Fitting a nanobody to a DUF7352 domain-containing protein

A site built from strands and loops poses a mixed chemical problem: a binder must cover nonpolar side chains while supplying partners for any polar groups it shields from water. Here that site belonged to a DUF7352 domain-containing protein from Caudoviricetes, and the binder was a nanobody. All structures and outcomes below were computed by a predictive model, and none was measured.

Target sequence: MKIYRFPLKITDYQEISLSPSYQIISAAPSRDSYLRPSGYPGGNVRVQGIDLWAKVDNTDVPVETRLGVYLVGTGNPWPTKGKGGAYIPLNFIDTCVMENGLVWHVHVGPLLNPMIEGLGEA

Starting nanobody: DVQLQESGGGSVQAGGSLTLSCTASGLDSGLYSMGWYRQAPGKERELIATITYDGKTGYKDSVQGRFIITRDNTGDNTKSTVTLQMNRLKPEDTAVYYCNTRMIVRGDETWGQGTRVTVSS

Co-folded model of the target and the binder:
Amino acid sequence: MKIYRFPLKITDYQEISLSPSYQIISAAPSRDSYLRPSGYPGGNVRVQGIDLWAKVDNTDVPVETRLGVYLVGTGNPWPTKGKGGAYIPLNFIDTCVMENGLVWHVHVGPLLNPMIEGLGEA
Amino acid sequence: DVQLQESGGGSVQAGGSLTLSCTASGLDSGLYSMGWYRQAPGKERELIATITYDGKTGYKDSVQGRFIITRDNTGDNTKSTVTLQMNRLKPEDTAVYYCNTRMIVRGDETWGQGTRVTVSS
Repeated sequence: MKIYRFPLKITDYQEISLSPSYQIISAAPSRDSYLRPSGYPGGNVRVQGIDLWAKVDNTDVPVETRLGVYLVGTGNPWPTKGKGGAYIPLNFIDTCVMENGLVWHVHVGPLLNPMIEGLGEA
Repeated sequence: DVQLQESGGGSVQAGGSLTLSCTASGLDSGLYSMGWYRQAPGKERELIATITYDGKTGYKDSVQGRFIITRDNTGDNTKSTVTLQMNRLKPEDTAVYYCNTRMIVRGDETWGQGTRVTVSS
């Protein structure tokens, strides 16, 4: 079993895939950054990411487990399944205080079906 | 707490079949994967078959086509039963077989007590 880094972007929802034999350890602000559109034509900003750390066993079973990863900002409403929908049951991993002072609470939870579900606000 | 109750196992001749069963209880409304590991004498425990929480099945190559994993959940998801149908057994399938549950949250595991399977020539 080895510890692997799963780089996360700063977004409300994203997915990771890992071996069916895993254990999530923690999440922390990354030493890496990535480019994101600034909202102005032709512009980008560099954004600090988050690293999710997990123990992973290599198996000879050719299947992966997909997990939903949810970043909840301090003071933001809990995510729901669409506008006015049920609260999404999330499980807390860690709190990341970013270099820019923003705070993200990292959770794992179920996959969202993008054809039926989207994140909403309570 | 999650609790596992295993049944099945025993001795058979090569070419025979066995069925292992595992019932997990004490599941909350959370999402779980379930599967079977085995440990042969002098070897490490290895994953041989799994059903992921989102319904995908996977098999180790050496058992693909011979072993079939199935899962039956209760309507309230507080219990789940997995079955491993083992067909065309070979002497190299001799091992202790362990049922496993893994919660999608952090990957926390619960293990069965182990069930011995012996396949003689």

Residues are numbered sequentially along each chain, without an antibody numbering scheme, and belong to the nanobody unless assigned to the target. Each step was compared with the baseline, the best design up to that point.

1. T52→N + I104→V changed two of the binding loops. T52 in CDR2 had grazed target V63 and T65, while I104 in CDR3 had rested against target L67. Predicted affinity fell, and the starting design remained the baseline. N52 only brushed target E64 and T65, whereas V104 kept the packing and added a backbone hydrogen bond to target Y22. These contacts did not explain the loss.

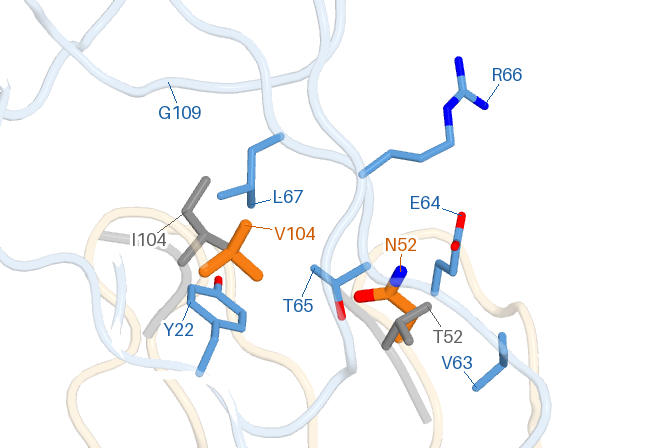
T52→N + I104→V, with old side chains gray, new ones orange and target residues, including Y22, T65 and L67, blue. Only one of the repeated predictions is pictured each time, with dashes for its possible hydrogen bonds; the text follows the consensus of the predictions, so the two can differ.

2. L31→I + Y53→N + I104→Y involved all three loops. L31 in CDR1 had skimmed target P110, and I104 had contacted target L67. Y53 in CDR2 had lain across target T65, R66 and L67, hydrogen-bonding to that arginine's backbone. The combination was predicted to destabilize the complex greatly and was dropped. No reliable binding arrangement emerged, perhaps because a useful ring was lost at 53 or an oversized one added at 104.

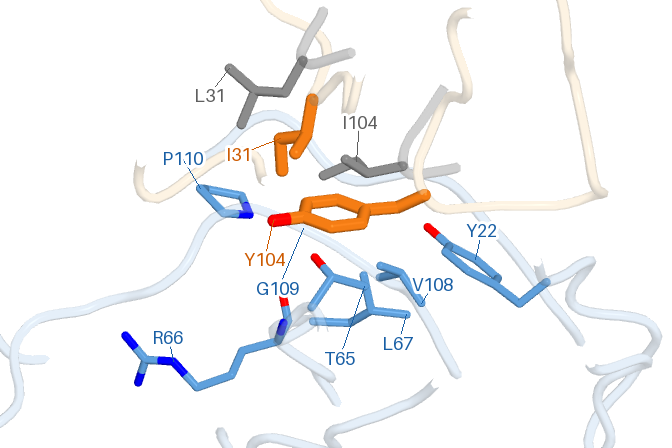
L31→I + I104→Y near target Y22, L67, V108 and P110.

3. L31→I + R106→K + G107→T paired the same CDR1 change with two in CDR3. R106 had hydrogen-bonded to the backbones of target I24, I25 and I93, while L31 and G107 had just reached target P110 and Q23, respectively. Predicted affinity was essentially unchanged, so the baseline stayed. I31 packed against target L67, V108 and G109, and backbone hydrogen bonds linked I31 to target N91 and M103 to target Q23. K106 kept only the bond to target I24, so gains and losses may have cancelled.

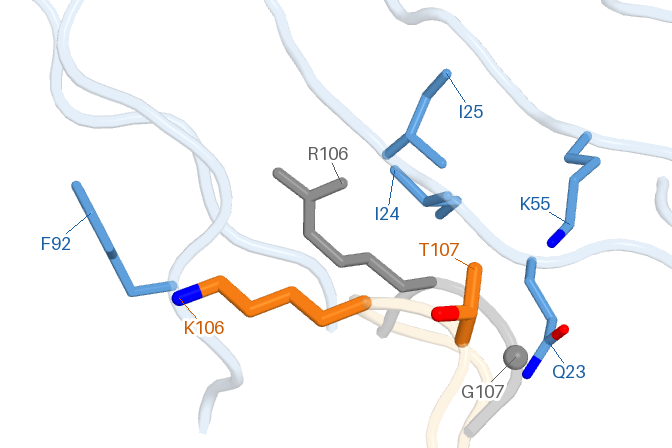
R106→K + G107→T near target Q23, I24 and I25, with the old binder laid onto the new pose.

4. M103→R + I104→V altered neighbors in CDR3. M103 had made no lasting contact, and I104 had leaned on target L67. This design was predicted to bind more tightly and became the baseline. R103 made a backbone hydrogen bond to target Q23, while V104 packed against target Y22 and paired backbone to backbone with target I24. Framework Y37 gained a hydrogen bond to target S21, and Y53 switched its bond from the backbone of target R66 to that of target G109. CDR3 may have aligned better with the target strand, although neither change could be credited alone.

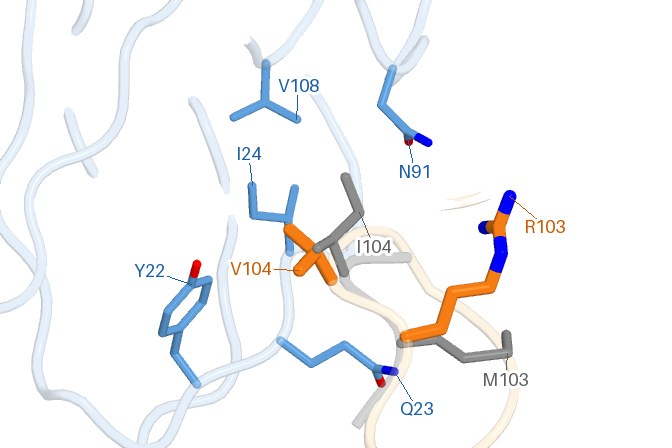
M103→R + I104→V near target Y22, Q23 and I24, with the old binder laid onto the new pose.

5. R103→L replaced the residue that had made a backbone hydrogen bond to target Q23. Predicted affinity fell sharply, and arginine was retained. L103 merely grazed target Y22, while Y37 lost its bond to target S21 and L31 its packing on target N91. Leucine offers the same backbone groups as arginine, so the side chain probably influenced how the loop, and with it the nanobody, was seated.

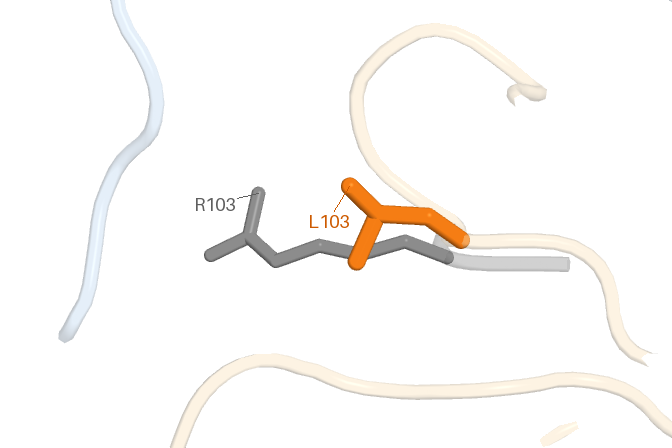
R103→L, with the old binder laid onto the new pose and no target residue near enough to draw.

6. K56→Y + G58→S + E109→D came next. In CDR2, K56 had sat near the equally positive target R66, and G58 had brushed target V61 and V63. E109 in CDR3 had lacked a steady partner. The changes were predicted to stabilize the complex, and all three joined the baseline. Y56 packed against target T65 and S58 against target P20, while D109 just reached target Q23. D54 also gained contact with target L111, and Y37 traded its bond to target S21 for one to target D57. Less charge repulsion and added packing were plausible causes, but their shares were not separated.

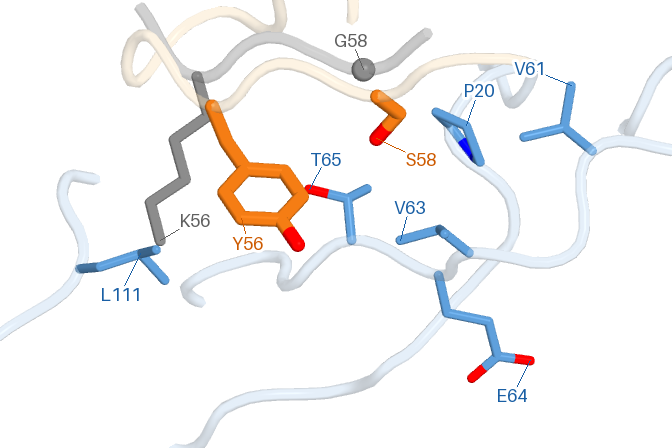
K56→Y + G58→S near target P20, V63, T65 and L111.

7. Y53→R + Y56→V + R102→F removed two aromatic rings and introduced another. Y53 had covered target L67 and V108 and bonded to the backbones of target G68 and G109, and Y56 had rested on target T65. R102 in CDR3 had bonded to target S21, packed against target Q23 and formed a salt bridge with target D57. The variant was predicted to bind far more weakly and was discarded. It could not be placed with confidence, possibly because CDR2 packing and CDR3 polar contacts were disturbed together.

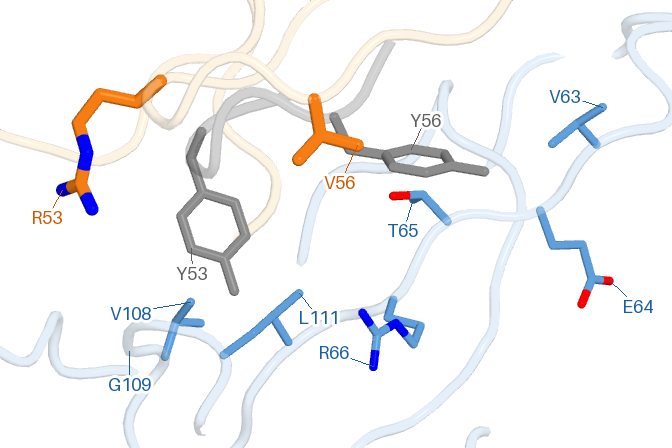
Y53→R + Y56→V laid onto the earlier design's pose, near target T65, R66, V108 and G109.

8. Y53→Q changed only the tyrosine that had contacted target L67, G68, V108 and G109. Predicted affinity fell, leaving the baseline as it was. Q53 found no steady partner, and its neighbors T52 and D54 lost their packing on target T65 and L111, respectively. Glutamine can form hydrogen bonds, but it apparently could not replace a broad ring that covered nonpolar surface while holding a hydroxyl near the target backbone.

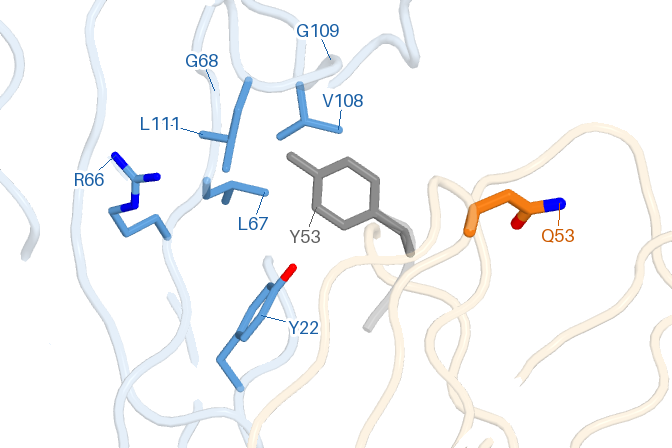
Y53→Q near target L67, G68, V108 and G109.

9. Y56→H + S58→R + R106→N spanned CDR2 and CDR3. Y56 had touched target T65, and S58 target P20. R106 had bonded to the backbones of target I24, I25 and I93 and formed a salt bridge with target D94. Severe destabilization of the complex was predicted, and the changes were set aside. With no dependable structure, the cause remained uncertain: asparagine lacks arginine's reach and charge, and arginine at 58 may have been too bulky.

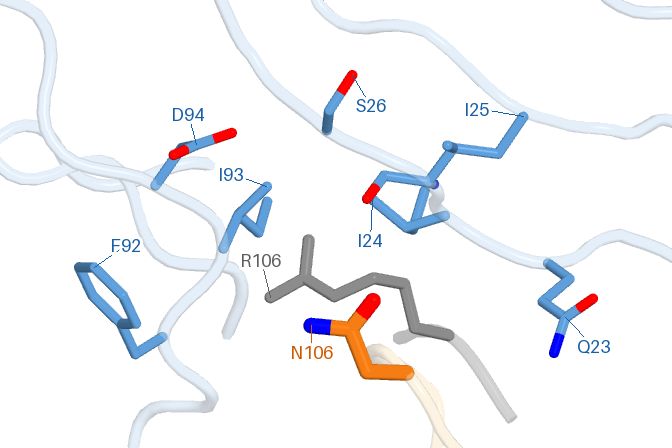
R106→N near target I24, I25, I93 and D94.

10. T50→E replaced a CDR2 threonine that had lightly touched target P20. Predicted affinity fell steeply, so threonine stayed. The model found no convincing placement for the variant. A longer, charged side chain may have lacked both room and a compensating partner beside the target's nonpolar proline. Even a position with little contact could therefore be sensitive to change.

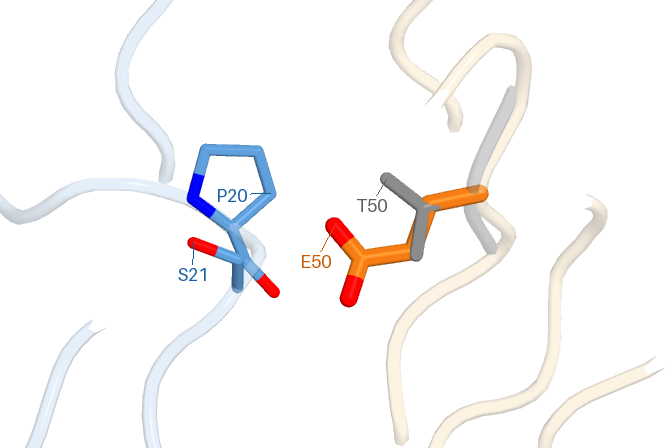
T50→E laid onto the earlier design's pose, beside target P20 and S21.

11. G30→I + R102→N altered CDR1 and CDR3. G30 had skimmed target N91, while R102 had engaged target S21, Q23 and D57. Much weaker binding was predicted, and neither change was kept. The binding geometry was unresolved. Asparagine could not have preserved the salt bridge, and replacing a flexible glycine might also have strained CDR1.

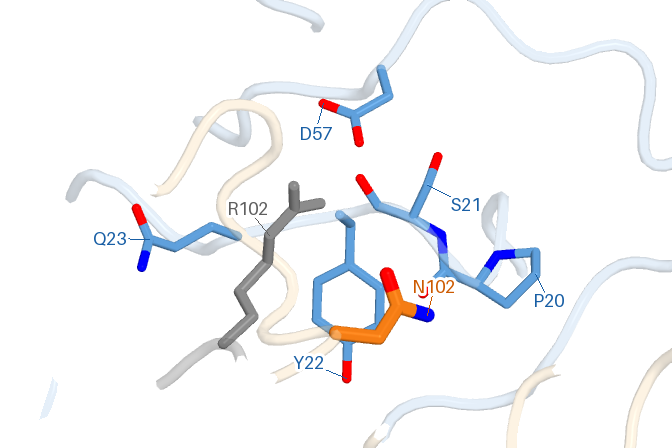
R102→N laid onto the earlier design's pose, near target S21, Q23 and D57.

12. V104→I + G107→L enlarged two CDR3 residues. V104 had packed against target Y22 and V108 and paired with the backbone of target I24, while G107 had made a backbone hydrogen bond to target Q23. The pair was predicted to destabilize the complex strongly, and the baseline held. No trustworthy contacts could be read. Crowding along the target strand was one possibility, although the design in step 3 had accommodated I104 and T107.

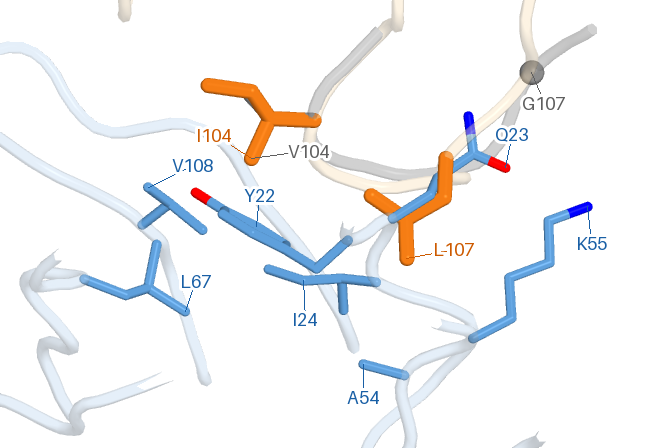
V104→I + G107→L laid onto the earlier design's pose, near target Y22, Q23, I24 and V108.

13. V104→S + G107→F put a small polar residue where valine had met target Y22, I24 and V108, and a ring where glycine had met target Q23. Predicted affinity fell a long way, and both changes were rejected. Again the model settled on no clear arrangement. Serine may have sacrificed nonpolar packing, and a large residue at 107 was a suspect shared with step 12, though never tested alone.

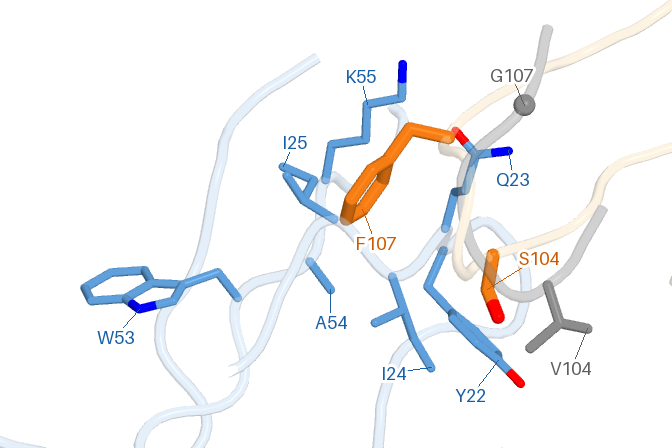
V104→S + G107→F laid onto the earlier design's pose, near target Y22, Q23, I24 and K55.

14. T52→N was made on its own, replacing a threonine that by now packed against target T65. Predicted affinity rose, and this design became the baseline. N52 hydrogen-bonded to target Y22, T65 and the backbone of target R66, and also packed against that tyrosine, although R106 lost its packing on target I25. An amide can both donate and accept hydrogen bonds, which likely suited this polar cluster. The same change had made no such bonds in step 1, suggesting that the intervening changes had brought its partners within reach.

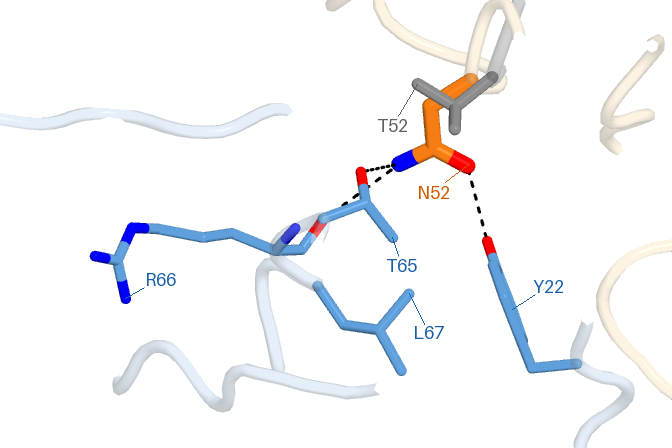
T52→N among target Y22, T65, R66 and L67.

15. D54→S + R102→G + R106→A shortened three charged residues. D54 in CDR2 had rested on target L111, R102 had contacted target M1, S21 and Q23, and R106 had bonded to the backbones of target I24, I25 and I93. The variant was predicted to bind much more weakly and was not adopted. Its position on the target was uncertain. Losing both arginines was a likely cause, though a contribution from position 54 could not be excluded.

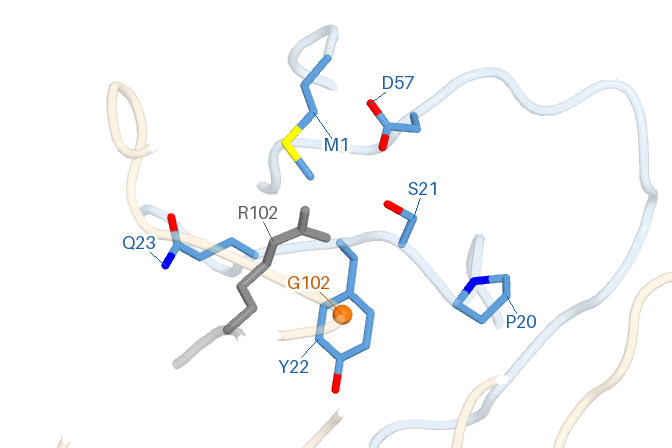
R102→G laid onto the earlier design's pose, near target M1, S21, Q23 and D57.

The best design overall came from step 14. It carried T52→N + K56→Y + G58→S + M103→R + I104→V + E109→D, had a confidently modelled interface, and was predicted to bind far more tightly than the starting nanobody.

Final nanobody: DVQLQESGGGSVQAGGSLTLSCTASGLDSGLYSMGWYRQAPGKERELIATINYDGYTSYKDSVQGRFIITRDNTGDNTKSTVTLQMNRLKPEDTAVYYCNTRRVVRGDDTWGQGTRVTVSS

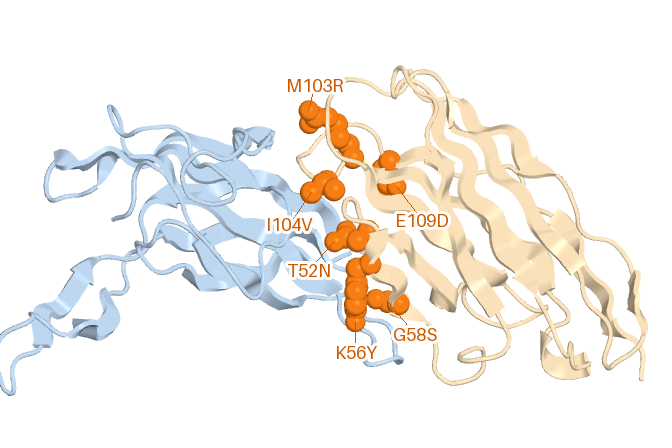
The whole final complex, with the target pale blue, the nanobody pale orange and side chains that differ from the start as orange spheres.

The predictions favored a CDR3 that ran along target Y22 to I25, held by backbone hydrogen bonds from positions 103, 104, 106 and 107. Arginine was strongly preferred to leucine at 103. Long, positive arginines at 102 and 106, a compact nonpolar valine at 104 and glycine at 107 completed the arrangement, although the evidence for these came from combined changes.

In CDR2, the predictions favored an amide at 52 to link target Y22, T65 and R66, and tyrosine at 53 to cover target V108 and bond to the nearby backbone. Tyrosine at 56 and a small serine at 58 were favored as part of a group. The modelled outcomes argued against glutamate at 50 and against losing the ring at 53. Less certainly, they also argued against positive charge near target R66, large side chains at 107 and short replacements for the arginines at 102 and 106.